Biochemist: How does a nanobody grip a surface where greasy strand residues lie among polar groups and an acidic side chain? Covering it displaces water, so buried polar atoms need new partners. That is the problem posed by this PH domain-containing protein from Bacillota.

The target sequence is: MFEQDMESALDNQKLKEEWVAALLGLMRQLKEWTVEQIKVWQAEAGDRVIPNVIELTTERNEQYIGRYYAPMLVITAENCLVEILPAGRFAIGAIGRVDMMSGRRSYSFLYSRRKGWVCMENRRPLTKELYLELLNQLA

The starting nanobody, our first incumbent, is: DVQLVESGGGLVQPGGSLRLSCAASESISSFKWMAWYRQGPGEQRELVAVIKSDGGIYYADSVKGRFTISRDNAKNMVYLLMSNLRPEDTAVYYCNRSSGPPWGQGTQVTVSS

A model of the two together, with the target as the first chain:
């Protein structure tokens, strides 16, 4: 085995671990923000339709980093389904990407060590306010 | 409003199988998604499986690999094939497309020896 090949395998394993950790952190945060907002809607809406959020596990198999399990979110509401899932792409200048989609409409979040999570379409840092704004637009 | 009627539940032993059916009063081809939910004794209703209009499918982790959701647009039917059933699958099962009311009466699944 070439030393370069072994060194590249170790670098890819570290990249995988960093990416999976970023995904776990993001999905936990987004789920928390969604649950908090659902409680607000429940307090305001009474018996009306209330969105539901589910965290699921998806298996990924990507070039260089191989197989891994990652969280994803599915949010259901009346005649609307929003998916938040890893895209698994390592774009130049970013460690990876997560897509937030409803049908053909979508927003993407890019992760980098320096900036954390940033919305690709509007270059804004990911915050609860931005997330809920985008969720409302997709609904 | 679309009326959804669940059927196919029953008493089954652990490891057994059942197929639930959901009959819709209108064409299901226009629904963006349909889903099965379940509510066990003293529990909140929880999402079990989702099927999207494009054929995409999601399962709750607790049923993945054991349950299969499917749809037949021509018959206006959605199905849930449940295999390798466990006592914790005991619940009233509902189909829904709105994530809320109206709910049908559901169909009872009881897994007990």
């Amino acid at each position: 085995m070439f030393e370069q090949d072994m060194e590249s395998a170790l670098d890819n394993q570290k990249l995988k671990e960093e990416w999976v950790a970023a995904l776990l952190g993001l999905m936990r945060q987004l789920k928390e923000w969604t649950v908090e907002q659902i409680k607000v809607w429940q307090a305001e809406a009474g018996d009306r339709v209330i969105p539901n959020v589910i965290e699921l596990t998806t298996e990924r198999n990507e070039q260089y980093i191989g197989r891994y399990y990652a969280p994803m979110l599915v949010i259901t509401a009346e005649n609307c389904l929003v998916e938040i899932l890893p895209a698994g792409r390592f774009a130049i200048g970013a460690i990876g990407r997560v897509d937030m989609m409803s049908g053909r409409r979508s927003y993407s979040f890019l992760y980098s060590r320096r900036k954390g999570w940033v919305c690709m379409e509007n270059r804004r840092p990911l915050t609860k306010e931005l997330y809920l704004e985008l969720l409302n637009q997709l609904a | 409003d679309v009326q959804l009627v669940e059927s196919g539940g029953g008493l089954v032993q652990p490891g057994g199988s059942l197929r639930l059916s959901c009959a819709a009063s209108e064409s299901i081809s226009s629904f963006k998604w349909m889903a099965w939910y379940r509510q066990g004794p003293g529990e909140q209703r929880e999402l079990v499986a989702v099927i999207k209009s494009d054929g995409g499918i999601y399962y709750a982790d607790s049923v993945k690999g054991r349950f299969t959701i499917s749809r037949d647009n021509a018959k206006n039917m959605v199905y849930l094939l449940m295999s390798n059933l466990r006592p914790e699958d005991t619940a009233v099962y509902y189909c829904n497309r709105s994530s809320g009311p109206p709910w049908g009466q559901g169909t009872q699944v009881t897994v007990s020896s």

Structural biologist: Every structure and outcome here is a computed prediction, unchecked by experiment. Numbering runs sequentially along each chain, without an antibody scheme, and all mutations are in the binder.

Biochemist: What does Trp33Met do in CDR1?

Structural biologist: It is predicted to destabilize the complex severely. Trp33 rests against target Thr76, Ala77 and Leu81 and hydrogen-bonds to the backbone of Ala77 and Cys80. Methionine yields no reliable pose, suggesting that a flexible chain cannot replace a flat ring here.

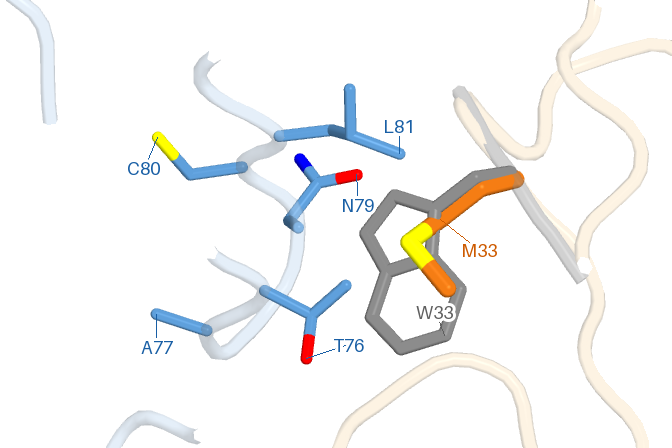
Trp33Met overlaid on the earlier pose near target Thr76, Ala77 and Leu81, with the old side chain gray, the new one orange and target residues blue. Each close-up shows one of several predicted models, with close polar atoms joined by dashes; the text goes by what most predictions agree on, which may be fewer bonds.

Biochemist: And Lys32Ser, next door?

Structural biologist: This candidate outperforms by a wide margin in silico and becomes the incumbent. Lysine leans on target Asn79, whereas serine makes no lasting contact. Binder Tyr37 now engages target Asn52 and Thr76, though some hydrogen bonds disappear elsewhere. Perhaps removing the long cation lets the binder settle differently.

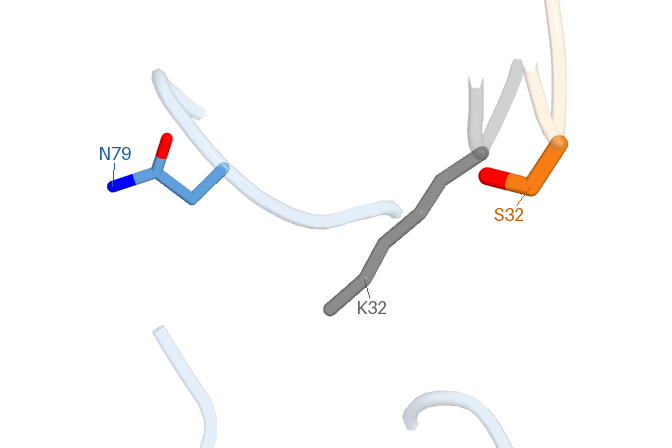
Lys32Ser beside target Asn79.

Biochemist: What about Tyr58Gly in CDR2?

Structural biologist: The predicted effect is strongly negative. Tyrosine covers target Leu56, Met72 and Val74 and hydrogen-bonds to Glu83. Glycine has no side chain for either job, and no dependable binding mode emerges.

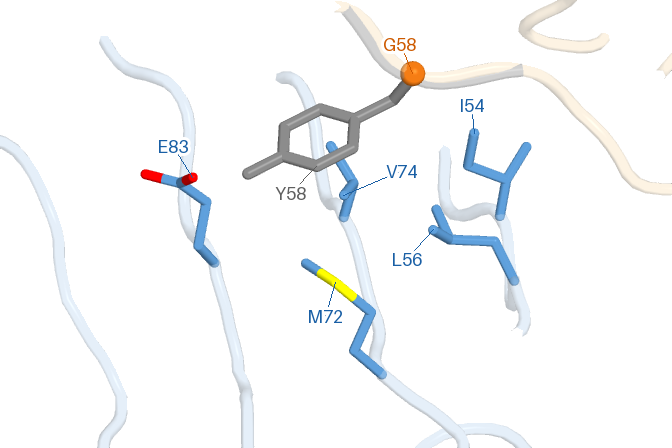
Tyr58Gly overlaid on the earlier pose near target Leu56, Met72, Val74 and Glu83.

Biochemist: How does Ser98Ile fare in CDR3?

Structural biologist: It underperforms badly in silico. Serine nestles against target Glu78 and hydrogen-bonds to its backbone. Isoleucine leaves the pose uncertain, plausibly because it is bulky and nonpolar against a polar loop.

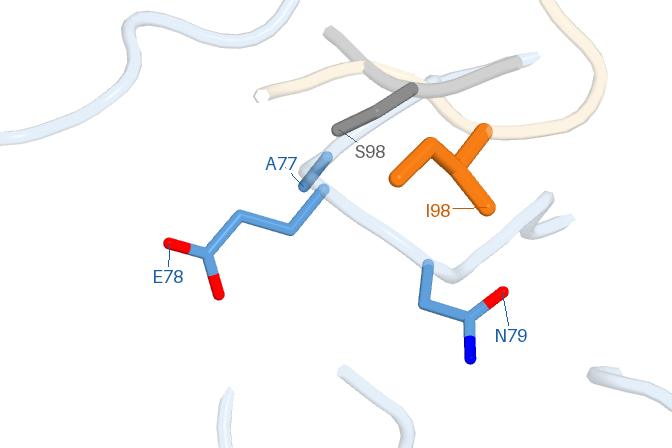
Ser98Ile near target Ala77, Glu78 and Asn79.

Biochemist: Back in CDR2, what about Lys52His?

Structural biologist: It is expected to reduce affinity sharply. Lysine lies along target Leu81 and forms a salt bridge with Glu83. Histidine, shorter and mostly neutral, probably cannot reproduce that pairing, and the complex has no convincing pose.

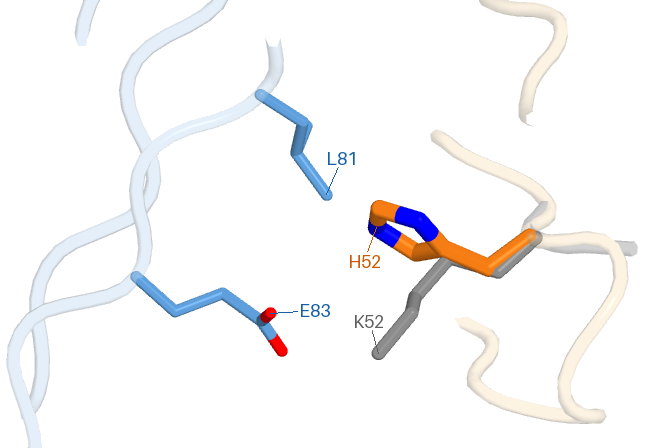
Lys52His overlaid on the earlier pose near target Leu81 and Glu83.

Biochemist: And Ser98His?

Structural biologist: The predicted effect is heavily negative. Serine's fit against target Glu78 again gives way to an uncertain pose. Histidine can hydrogen-bond, so polarity alone seems insufficient; size may matter too.

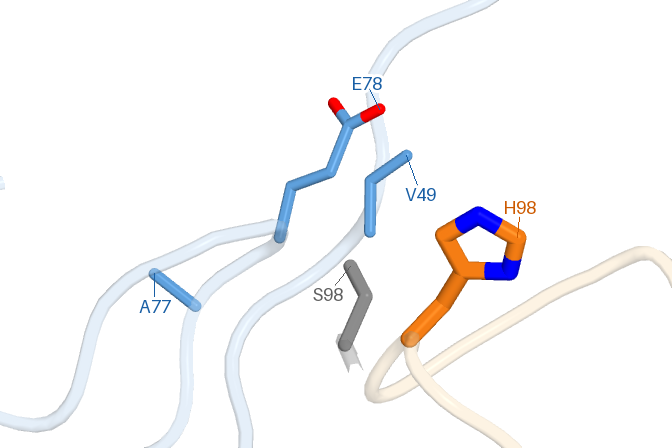
Ser98His near target Val49, Ala77 and Glu78.

Biochemist: What happens with Trp33Phe?

Structural biologist: It is predicted to stabilize the complex, and joins Ser32 in the incumbent. Phenylalanine keeps tryptophan's current contacts with target Thr76, Cys80 and Leu81, while binder Ser32 gains a hydrogen bond to the backbone of target Asn79. The smaller ring may let CDR1 approach more closely.

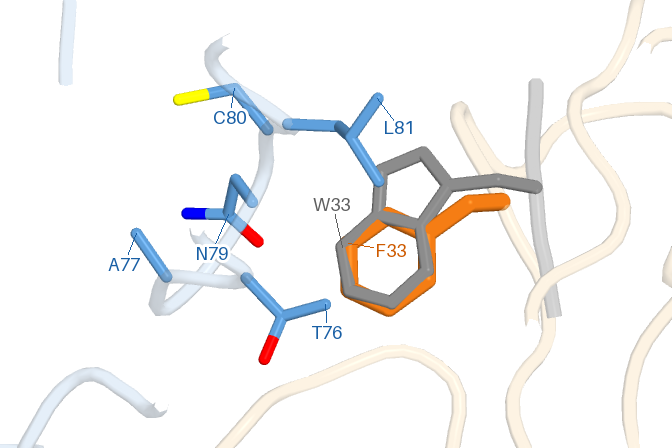
Trp33Phe among target Thr76, Asn79, Cys80 and Leu81.

Biochemist: What of Tyr59Asp in CDR2?

Structural biologist: The predicted effect is neutral, so the incumbent stays. Both side chains only graze target Ile54 and Leu56. Binder Asp61 loses its hold on target Leu56 and Thr57 without apparent cost.

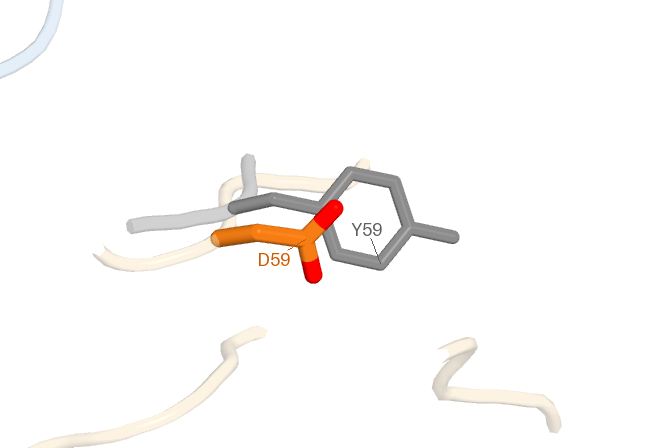
Tyr59Asp, with no target residue close enough to draw.

Biochemist: And Ser98Thr?

Structural biologist: It is predicted to destabilize the complex greatly. Threonine still touches target Glu78 but lacks the hydrogen bond to its backbone, despite keeping a hydroxyl. With isoleucine and histidine, this suggests little room for anything beyond serine.

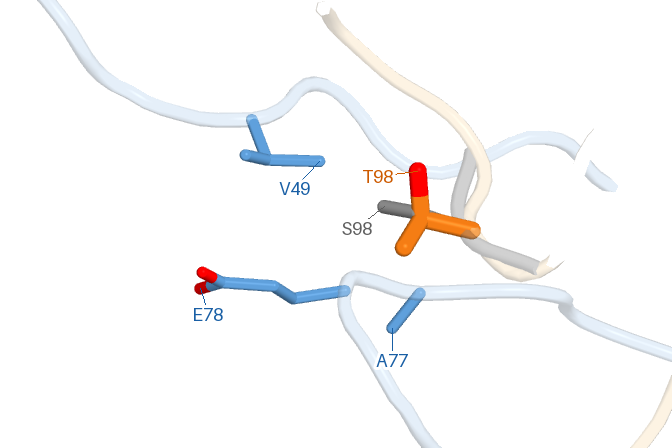
Ser98Thr near target Val49, Ala77 and Glu78.

Biochemist: How about Tyr58Arg?

Structural biologist: It is expected to enhance affinity and is carried forward. Arginine gives up target Leu56 and Val74 but keeps Met72, and a salt bridge replaces the hydrogen bond to Glu83. That acid now pairs with two binder cations, which plausibly outweighs the lost packing. Binder Ser32 and Phe33 also close onto target Asn79. Binder Ser98 lets go of target Glu78, so that bond alone cannot explain the sensitivity at position 98.

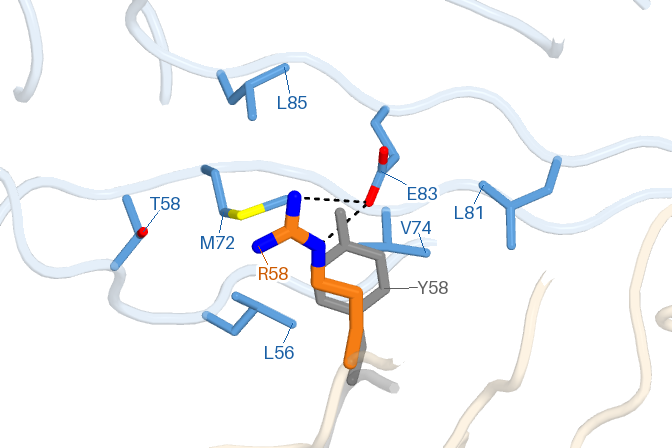
Tyr58Arg near target Leu56, Met72, Val74 and Glu83.

Biochemist: What does Phe33Tyr do?

Structural biologist: It matches the incumbent in silico, and phenylalanine stays. Both rings contact target Thr76, Asn79, Cys80 and Leu81. The hydroxyl adds a hydrogen bond to the Ala77 backbone, but binder Arg45 loses one to target Asn52. The ring itself appears to be what counts.

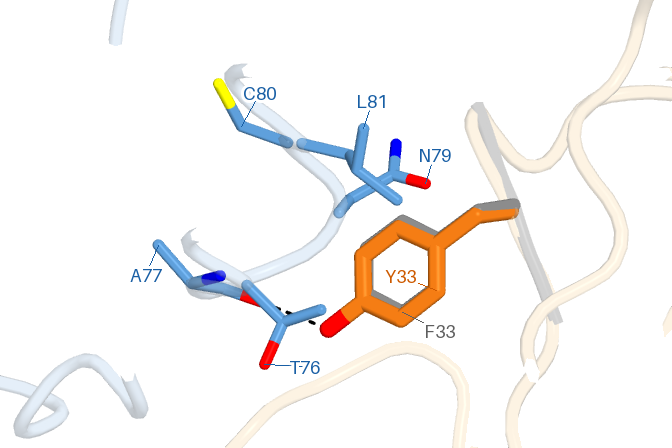
Phe33Tyr near target Thr76, Ala77, Asn79, Cys80 and Leu81.

Biochemist: And Val50Leu in CDR2?

Structural biologist: This candidate underperforms in silico. Either residue touches target Leu81, but with leucine, binder Leu47 loses contact with target Thr76. The extra carbon may hold the surfaces apart.

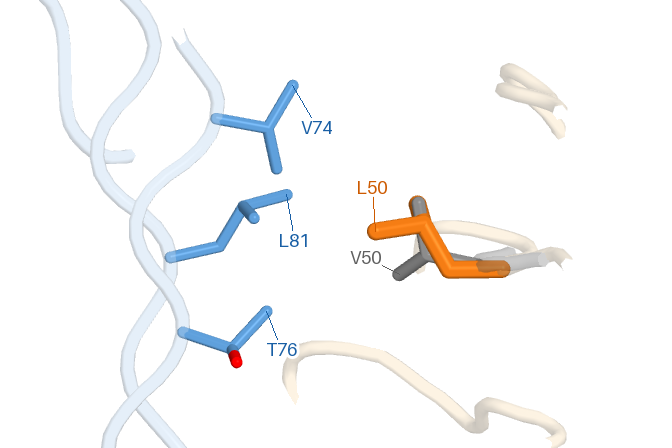
Val50Leu near target Val74, Thr76 and Leu81.

Biochemist: What about Gly100Trp in CDR3?

Structural biologist: It is expected to reduce affinity substantially. Glycine merely brushes target Val49, while tryptophan spreads over Arg48, Val49 and Ile50. However, binder Ser99 loses its packing with target Pro51 and Ala77, and binder Tyr37 with target Asn52. The new peripheral contact seems to displace more useful ones.

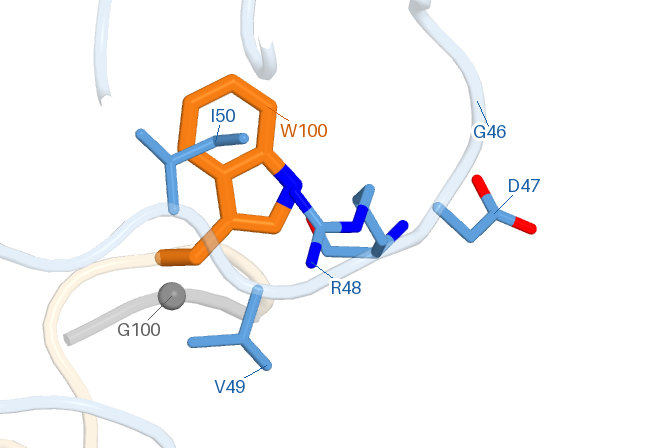
Gly100Trp near target Arg48, Val49 and Ile50.

Biochemist: And its neighbor, with Ser99Glu?

Structural biologist: The predicted effect is strongly negative. Serine tucks against target Pro51, Thr76 and Ala77, hydrogen-bonding to the backbone of Ile50 and Thr76. Glutamate bonds instead to the Asn52 and Thr76 side chains, while binder Tyr37 loses both of those partners and binder Arg45 loses Asn52. The longer acid apparently competes with the framework.

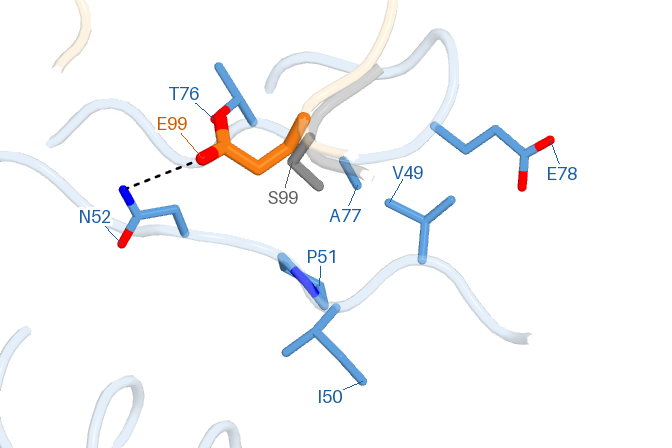
Ser99Glu among target Ile50, Pro51, Asn52, Thr76 and Ala77.

Biochemist: How does Lys52Arg compare?

Structural biologist: Expected affinity is essentially unchanged, so lysine remains. Arginine preserves the contact with target Leu81 and the salt bridge to Glu83. Given the histidine result, reach and positive charge look like the requirements.

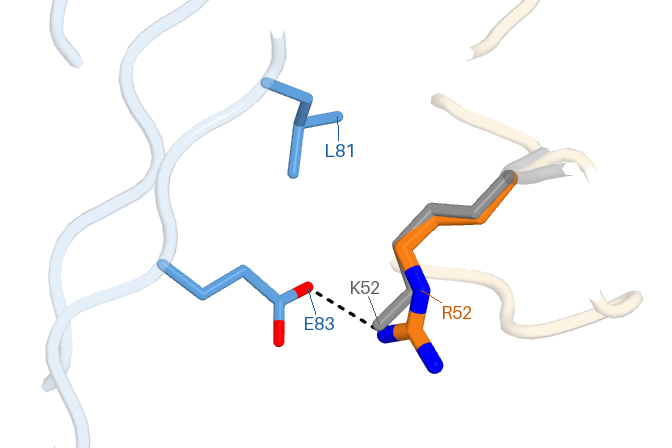
Lys52Arg beside target Leu81 and Glu83.

Biochemist: What about Phe31Val in CDR1?

Structural biologist: It neither stabilizes nor destabilizes the predicted complex appreciably, and is not adopted. Phenylalanine only skims target Asn79, and valine has no persistent partner. Binder Ser32 and Phe33 loosen from target Asn79 while binder Ser98 regains target Glu78, possibly an even trade.

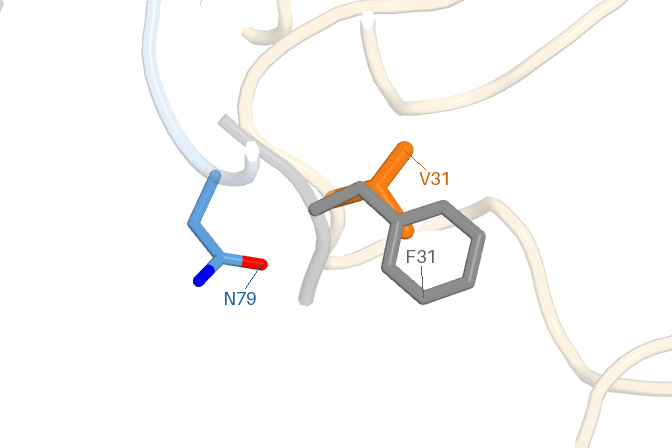
Phe31Val near target Asn79.

Biochemist: And Ser32Asn?

Structural biologist: It performs about as well as the incumbent in silico, so serine stays. Asparagine repeats serine's packing and hydrogen bonds with target Asn79, each bond involving backbone atoms. Either compact polar residue seems to fit.

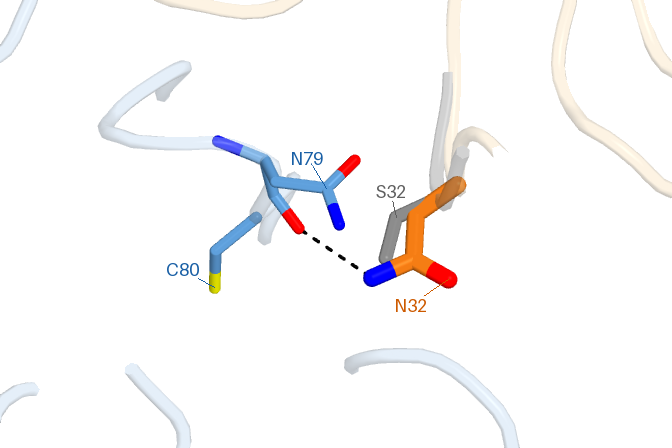
Ser32Asn beside target Asn79 and Cys80.

Biochemist: Which design comes out best overall?

Structural biologist: The one carrying Lys32Ser, Trp33Phe and Tyr58Arg. It far outperforms the start in silico, with a confidently predicted interface.

Its sequence is: DVQLVESGGGLVQPGGSLRLSCAASESISSFSFMAWYRQGPGEQRELVAVIKSDGGIRYADSVKGRFTISRDNAKNMVYLLMSNLRPEDTAVYYCNRSSGPPWGQGTQVTVSS

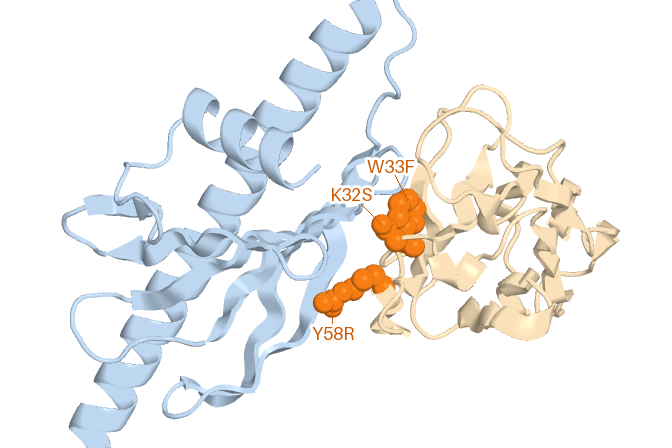
The final complex, with the target pale blue, the binder pale orange and side chains that differ from the start as orange spheres.

Biochemist: So what does this target want from a binder?

Structural biologist: The predictions favor an aromatic ring at binder position 33, phenylalanine or tyrosine, over target Thr76, Cys80 and Leu81, with a compact polar residue at 32 beside target Asn79. They favor long cations at 52 and 58 converging on target Glu83, and valine at 50 against target Leu81.

In CDR3 they favor staying small, with serines at 98 and 99 and glycine at 100, close to the target's loops. Framework Tyr37, Arg45 and Leu47 complete the modelled interface along target Asn52, Ile54, Val74 and Thr76, while binder positions 31 and 59 appear tolerant.

The changes to avoid, on these predictions, are losing the ring at 33, the charge at 52 or the side chain at 58, restoring lysine at 32, and adding bulk at 50 or at 98 through 100, even where it creates new contacts.